# Shaping a nanobody against a SnoaL-like domain

An arginine on a loop of the target sat at the heart of this site, surrounded by side chains from all three CDRs of the starting nanobody. The target was a SnoaL-like domain-containing protein from Alphaproteobacteria.

Target sequence: MSTATHDSAQVVRAFLAAMEARDLDAARAHLAEGFVMTFPGGVRMHTPEELVAWSRPRYRWVAKTHDGLDSTGATVWCFGTLRGEWPDGTPFAGIRFADRFEVRDGRIHRQDVWNDMGEHRARDAGA

Starting nanobody: EVQLVESGGGVVQPGGSLRLSCVASRITISNRDMAWYRQTPGNQRDWLATILSPGNIQYADSVKGRFTVSRDNAKNTVYLQMNSLRPEDTALYYCRDPLDNYWGQGTLVTVSS

Folding the sequences together gives this model.
């Protein structure tokens, strides 16, 4: 039913907007007690601050370009591509991602992140 | 010790303009995301705008079109140009390095007739 889908999608959009703005307090307000994010390689983190710390040595900067957001009940999918610069300033783009969010009672309980960055980096190292 | 120091606040009439400055010391702003917030008494700080390290800028809907963020790397300074000011813009304005969680002391802006 579309009402529940809109509510979940709105929570995820607000979370993503806060993260893009680097407003980590506002982002955390959308997360449930016990929230977990799981990133490529099975890395588990529980707060936006942990994600920032995990990301700092990996990128000079990174940004998402969203191609779409689909939701079904409590599940919201976001997908698109990553772009940015490696720590040495070399640009990258076109790394595909998909994020799955689980939303309950107006709060995000899980975020699962997949991307093809590993394949992209292996291709660059092999070139 | 890292310091962010805001200045340029003052009293202005509705419809007026002010330019706030945030001078950073002991960090270099050129490769950092920098943000502006404001706070009214009894409320949480409200996010206004963020200038990201590659140069692109995000604005809150409440200030979009009226406020502009810029930076001058040579002066290690971030600016907030505020135009078409309204009484509801009266607040203490802060600059922030959100990723390392440094805050300035704030500068007061009062918009009244």
């Amino acid at each position: 039913m579309s009402t529940a889908t809109h509510d979940s999608a709105q929570v995820v959009r607000a979370f993503l907007a806060a993260m893009e703005a680097r407003d980590l307090d506002a982002a955390r307000a959308h997360l449930a007690e016990g929230f977990v994010m799981t990133f490529p390689g099975g890395v588990r983190m529980h707060t936006p601050e942990e994600l920032v710390a995990w990301s700092r040595p990996r990128y000079r900067w990174v940004a998402k370009t969203h191609d779409g957001l689909d939701s079904t009940g409590a599940t919201v999918w976001c997908f698109g591509t990553l772009r940015g610069e490696w720590p040495d300033g070399t640009p990258f783009a076109g790394i595909r991602f998909a994020d799955r969010f689980e939303v309950r009672d107006g709060r995000i309980h899980r975020q699962d992140v997949w991307n093809d960055m590993g394949e992209h980096r292996a291709r660059d190292a092999g070139a | 010790e890292v310091q962010l120091v805001e200045s340029g606040g003052g009293v202005v009439q509705p419809g007026g303009s002010l330019r706030l400055s945030c001078v950073a010391s002991r960090i270099t702003i050129s490769n950092r995301d920098m943000a502006w917030y404001r706070q009214t008494p009894g409320n949480q700080r409200d996010w206004l705008a963020t200038i990201l390290s590659p140069g692109n800028i995000q604005y809150a809907d409440s200030v979009k079109g009226r406020f502009t963020v810029s930076r001058d790397n040579a002066k290690n300074t971030v600016y907030l140009q505020m135009n078409s000011l309204r009484p509801e813009d009266t607040a203490l304005y802060y600059c922030r390095d959100p990723l390392d969680n440094y805050w300035g002391q704030g500068t007061l802006v009062t918009v009244s007739s």

Numbering runs sequentially along each chain rather than following an antibody scheme. All structures and outcomes here were computed, and only experiments could confirm them.

## 1. Positions 29 and 31

Replacing the binder's isoleucine 29 with valine and asparagine 31 with aspartate ranked far lower than the start. Neither CDR1 residue had touched the target consistently, so lost contacts could not explain why the variant had no reliable binding pose. The start remained the running best.

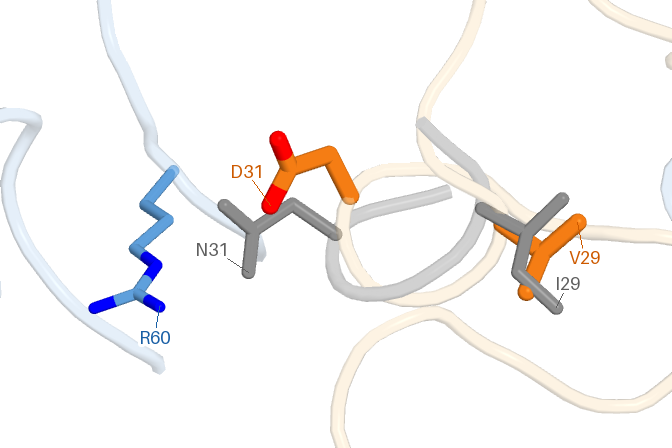
Ile29 to Val and Asn31 to Asp laid onto the earlier pose near target Arg60, with old side chains gray, new ones orange and target residues blue. Each close-up shows one of several predicted models, with close polar atoms joined by dashes; a bond that most other predictions lack is treated as absent in the text.

## 2. Positions 55 and 97

Glycine 55 to threonine with aspartate 97 to glutamine was predicted to be strongly deleterious and was dropped. The nanobody could no longer be placed with confidence. Neither original residue had a steady target contact, leaving the cause unclear.

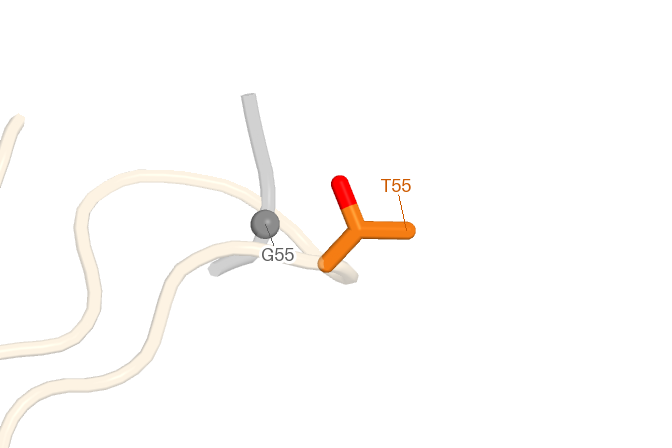
Gly55 to Thr laid onto the earlier pose, with no target residue close enough to draw.

## 3. Positions 33 and 99

Aspartate 33 to proline plus leucine 99 to valine badly underperformed the start in silico. Asp33 had formed a salt bridge with target Arg22, while Leu99 lay against Arg22 and Val52. Removing the charge or shortening the hydrophobic side chain could explain why no convincing complex emerged.

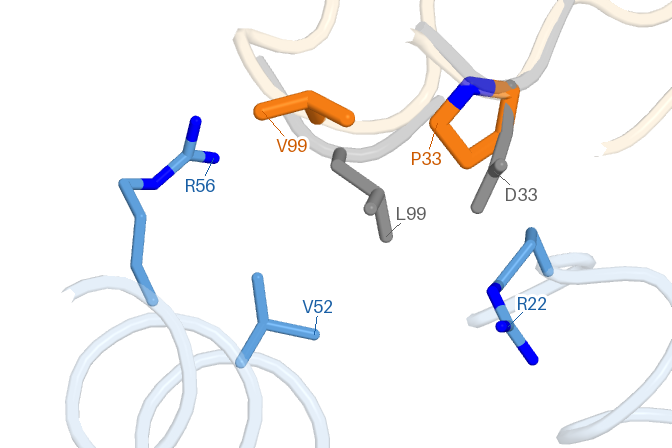
Asp33 to Pro and Leu99 to Val overlaid on the earlier pose, with target Arg22, Val52 and Arg56.

## 4. Positions 32 and 97

Arginine 32 to asparagine together with aspartate 97 to glutamine ranked higher and became the running best. Neither position engaged the target steadily before or after, so the benefit may have been indirect. Gln97 had also appeared in variant 2, and evidently was not harmful in every setting.

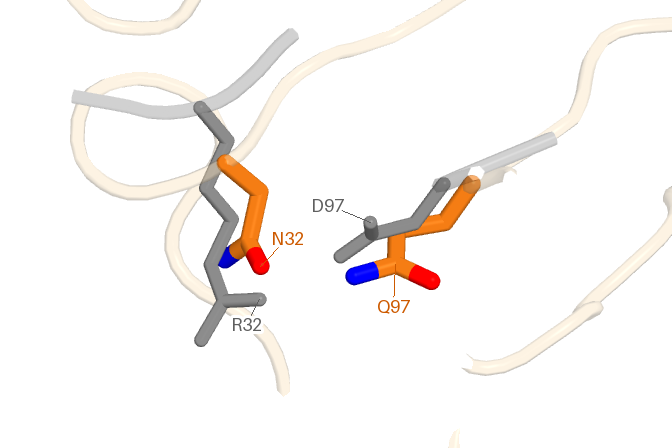
Arg32 to Asn and Asp97 to Gln, with no target residue near enough to show.

## 5. Positions 33 and 54

For aspartate 33 to glutamate and proline 54 to valine, the predicted effect was strongly negative, and neither was kept. Asp33 had paired with target Arg22, and Pro54 had rested on target Trp61. The pose became uncertain although the charge was preserved, suggesting that the acid's reach or the proline's rigidity mattered.

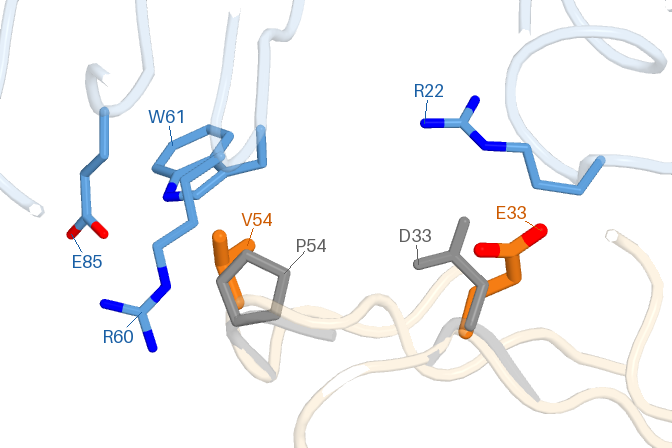
Asp33 to Glu and Pro54 to Val on the earlier pose, with target Arg22, Arg60, Trp61 and Glu85.

## 6. Positions 33 and 50

Aspartate 33 to serine with threonine 50 to isoleucine was expected to hurt greatly and was discarded. No dependable pose remained. Serine could not supply the salt bridge to target Arg22, nor isoleucine the hydrogen bond from Thr50 to the backbone of target Ala21. Isoleucine's extra bulk was another possible cause.

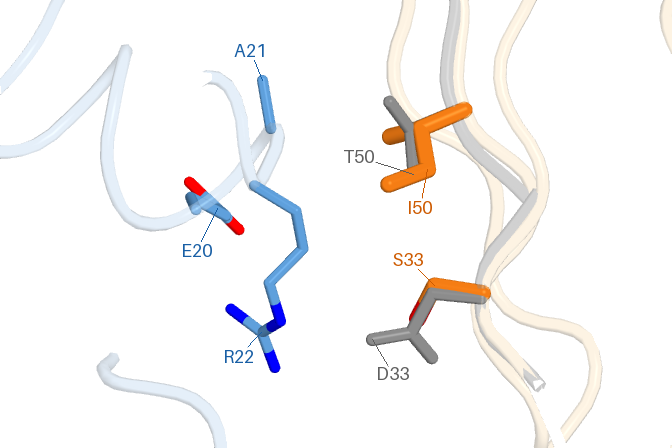
Asp33 to Ser and Thr50 to Ile on the earlier pose, beside target Glu20, Ala21 and Arg22.

## 7. Positions 54 and 96

Changing proline 54 to methionine and arginine 96 to tryptophan ranked far below the running best. In that design, Pro54 touched target Trp61 and Arg96 formed a salt bridge with target Asp23. A bulky, neutral ring probably suited this acidic patch poorly, but the variant's placement was too uncertain to tell.

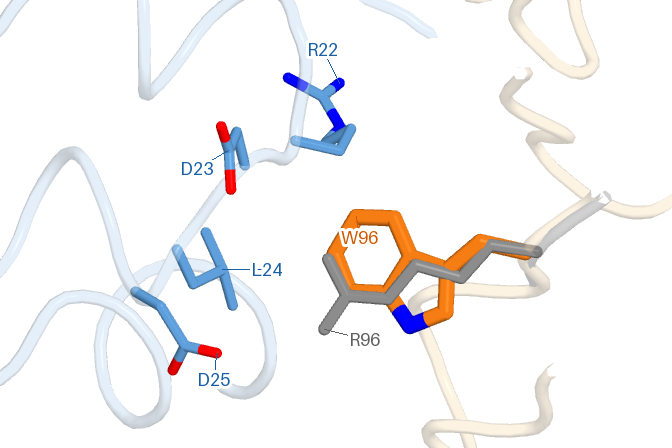
Arg96 to Trp overlaid on the earlier pose, with target Arg22, Asp23, Leu24 and Asp25.

## 8. Positions 58 and 98

Glutamine 58 to valine and proline 98 to alanine underperformed by a wide margin in silico and were left behind. Gln58 had hydrogen-bonded to target Glu20, and Pro98 had pressed against target Arg22. Losing the polar group or loosening CDR3 may have accounted for the poorly defined complex.

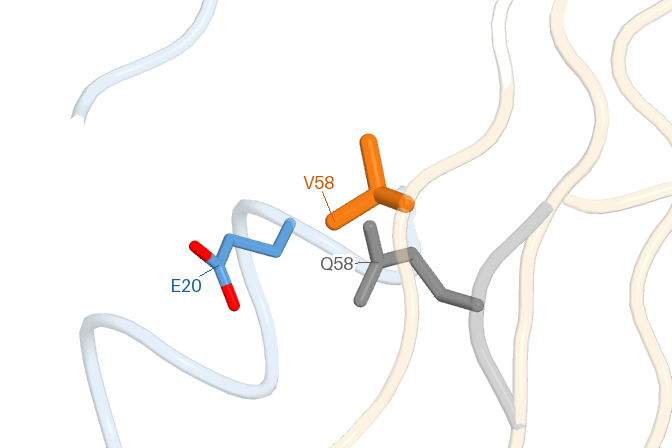
Gln58 to Val beside target Glu20.

## 9. Positions 31 and 50

Asparagine 31 to aspartate with threonine 50 to valine was predicted to be beneficial, and both joined the running best. Asp31 had no steady contact. Val50 gave up threonine's hydrogen bond to the backbone of target Ala21 but nestled against both Ala21 and Arg22, while the binder's Trp47 gained a bond to that backbone.

Valine is close to threonine in shape, so it plausibly preserved the fit while a neighbour took over the polar role. Neither replacement could be credited alone.

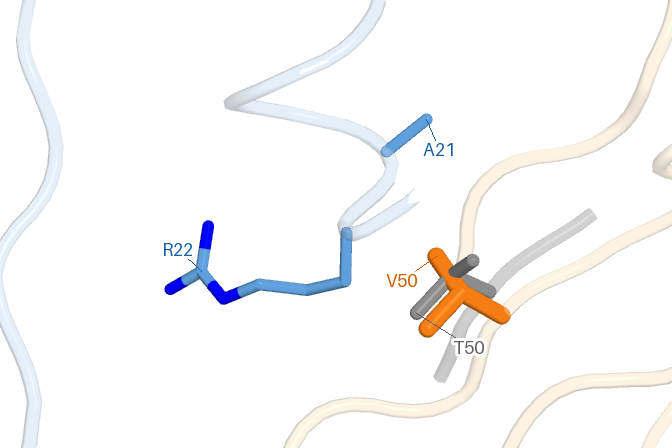
Thr50 to Val with target Ala21 and Arg22.

## 10. Positions 98 and 100

Proline 98 to tryptophan plus aspartate 100 to glutamate had a large negative predicted effect and was rejected. Pro98 had lain against target Arg22, whereas Asp100 had no steady partner in the running best. Crowding by the large indole was one possible reason that no credible pose appeared.

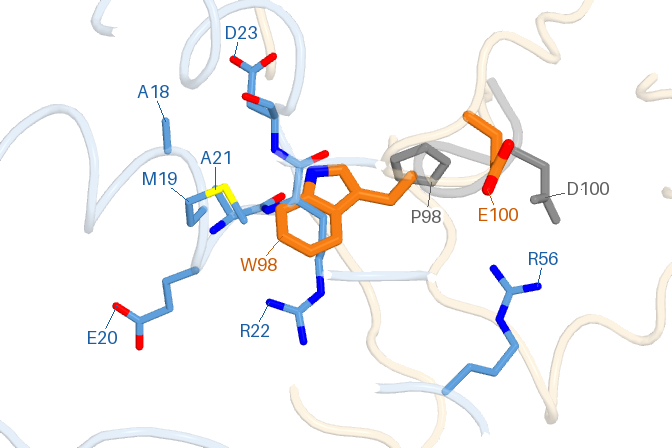
Pro98 to Trp and Asp100 to Glu on the earlier pose, with target Ala18 through Asp23 and Arg56.

## 11. Positions 98 and 100 again

Proline 98 to serine and aspartate 100 to serine ranked far lower, leaving the running best unchanged. The pose was again unreliable, and crowding was unlikely with such small residues. Proline's shape against target Arg22 may have been what alanine, tryptophan and serine all lacked, though each came with a second replacement.

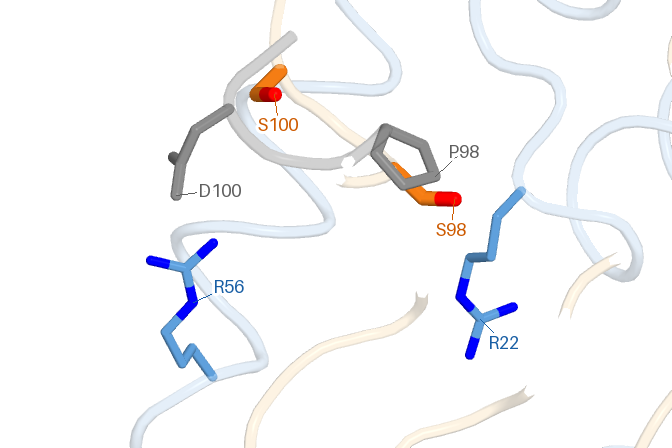
Pro98 to Ser and Asp100 to Ser on the earlier pose, near target Arg22 and Arg56.

## 12. Positions 54 and 55

Proline 54 to methionine with glycine 55 to threonine greatly outperformed the running best in silico and took its place. Met54 gave up proline's contact with target Trp61, but Thr55 hydrogen-bonded to target Glu85. Nearby in the binder, Leu52 now leaned on Trp61, and Ser53 bonded to both Trp61 and Glu85.

Replacing the proline-glycine pair probably reshaped CDR2, presenting small polar residues to the target's carboxylate. Each replacement had appeared in a much lower-ranked variant (2 and 7), so their value apparently depended on the rest of the sequence.

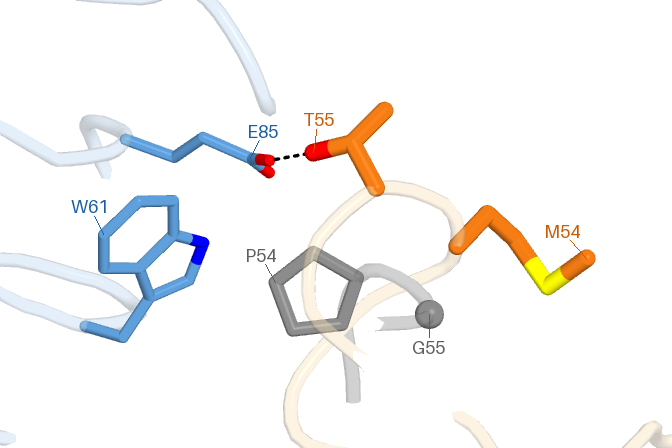
Pro54 to Met and Gly55 to Thr with target Trp61 and Glu85.

## 13. Positions 32 and 55

Returning asparagine 32 to arginine and threonine 55 to glycine was expected to hurt severely and was not adopted. Thr55's bond to target Glu85 vanished, Leu52 and Ser53 let go of target Trp61, and Asp31 lost a backbone hydrogen bond to target Arg56. New contacts from the binder's Met54 to Trp61 and Asp100 to Arg56 apparently did not compensate.

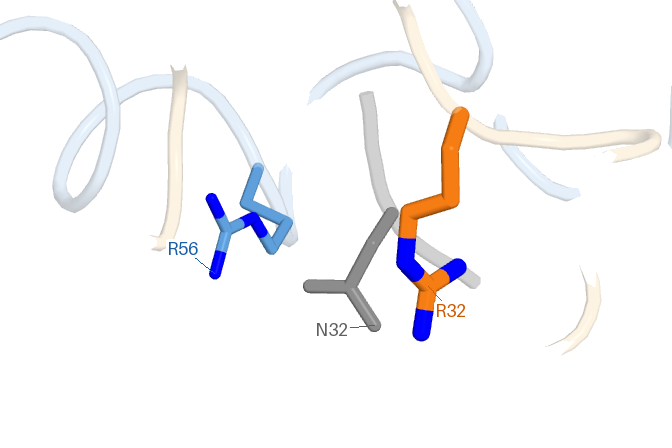
Asn32 to Arg near target Arg56.

## 14. Positions 57 and 58

Isoleucine 57 to threonine and glutamine 58 to arginine were together predicted to be neutral, so the running best stood. Position 57 made no steady contact either way. Gln58 had only grazed target Glu20 and Ala21, whereas Arg58 formed a salt bridge with Glu20. The cost of stripping water from the charges may have offset that gain.

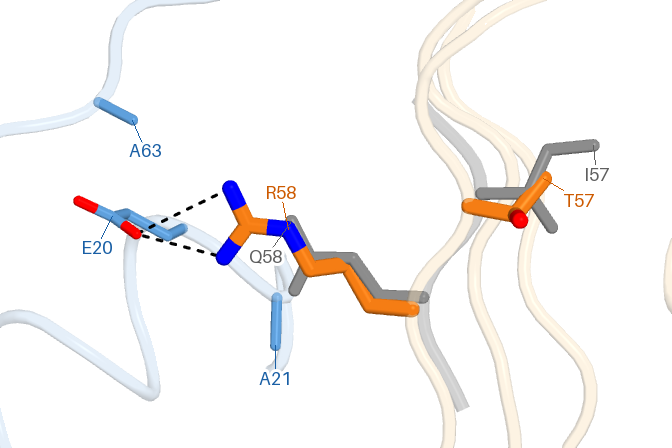
Ile57 to Thr and Gln58 to Arg with target Glu20, Ala21 and Ala63.

## 15. Positions 32 and 56

With asparagine 32 to glutamine and asparagine 56 to isoleucine, the design ranked far lower and was set aside. Gln32 still brushed target Arg56, and Ile56 still met target Trp61. However, the binder's Leu52 lost Trp61, and Ser53 lost its bonds to Trp61 and Glu85. The branched isoleucine may have distorted CDR2.

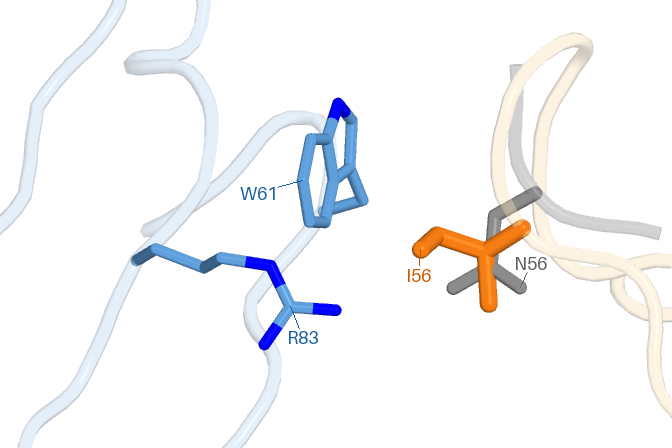
Asn56 to Ile with target Trp61 and Arg83.

## 16. Positions 32 and 53

The predicted effect of asparagine 32 to lysine plus serine 53 to tyrosine was sharply negative, and both were dropped. Tyr53 reached target Arg60 and lay against Trp61, but lacked serine's bonds to Trp61 and Glu85. The pose shifted, perhaps to accommodate the ring, and the binder's Asp31, Leu52 and Thr55 lost their links to Arg56, Trp61 and Glu85, respectively.

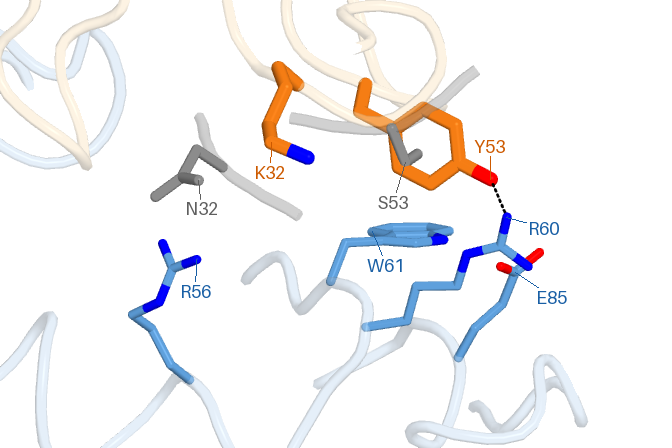
Asn32 to Lys and Ser53 to Tyr with target Arg56, Arg60, Trp61 and Glu85.

## 17. Positions 96 and 99

Arginine 96 to tyrosine with leucine 99 to tyrosine heavily underperformed the running best in silico. Arg96 had paired with target Asp25, and Leu99 had sat against the target helix at Glu49, Val52, Ala53 and Arg56. The missing charge or the larger ring against that helix could explain the absence of a trustworthy pose.

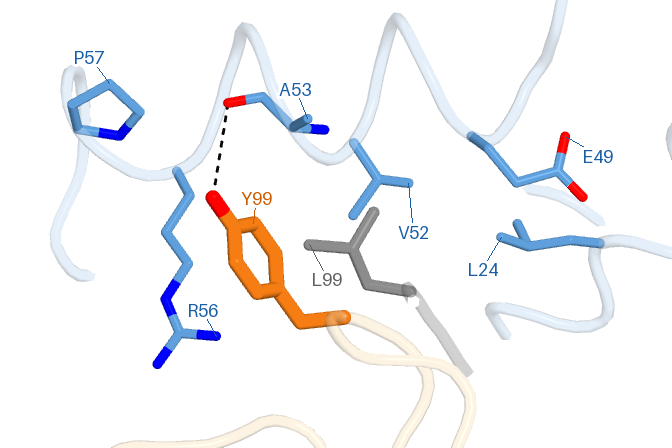
Leu99 to Tyr among target Leu24, Glu49, Val52, Ala53, Arg56 and Pro57.

## 18. Positions 31 and 99

Aspartate 31 to asparagine and leucine 99 to aspartate were together predicted to be highly deleterious and were not retained. No clear binding mode remained. Asp31's bond to target Arg56 used the backbone, which asparagine shares. Asp99 was the likelier cause, since it would bring a negative charge to a largely nonpolar patch beside target Glu49.

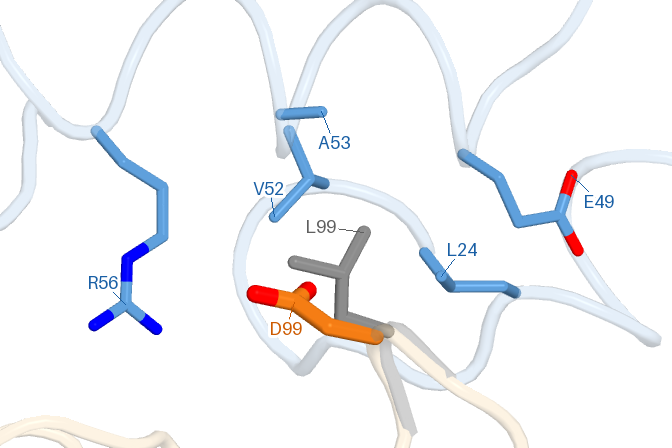
Leu99 to Asp on the earlier pose, with target Leu24, Glu49, Val52, Ala53 and Arg56.

## The overall best and what the target wants

Variant 12 was the overall best, ranking far higher than the start with a confidently predicted interface. It carried Asp31, Asn32, Val50, Met54, Thr55 and Gln97.

Final nanobody: EVQLVESGGGVVQPGGSLRLSCVASRITISDNDMAWYRQTPGNQRDWLAVILSMTNIQYADSVKGRFTVSRDNAKNTVYLQMNSLRPEDTALYYCRQPLDNYWGQGTLVTVSS

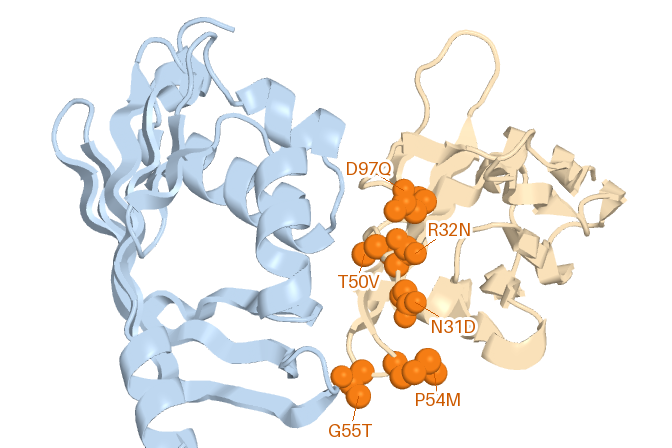
The final complex, with the target pale blue, the binder pale orange and side chains differing from the start as orange spheres.

The predictions favored enclosing target Arg22 with a short acid at binder position 33 and nonpolar side chains at 50, 52 and 98, the last a proline. Framework Tyr37 and Trp47, never varied, hydrogen-bonded to target Asp23 and Ala21. A positive charge at 96 suited target Asp25, and leucine at 99 suited the helix around target Val52. In CDR2, small hydroxyl residues at 53 and 55 were favored beside target Glu85, with Leu52 and Asn56 against target Trp61.

Because replacements came in pairs, these preferences remained inferences. With that caveat, the predictions argued against replacing Asp33 or Pro98, putting aromatics at 53 or 96, introducing an acid at 99, or disturbing CDR2's fit against target Trp61 and Glu85.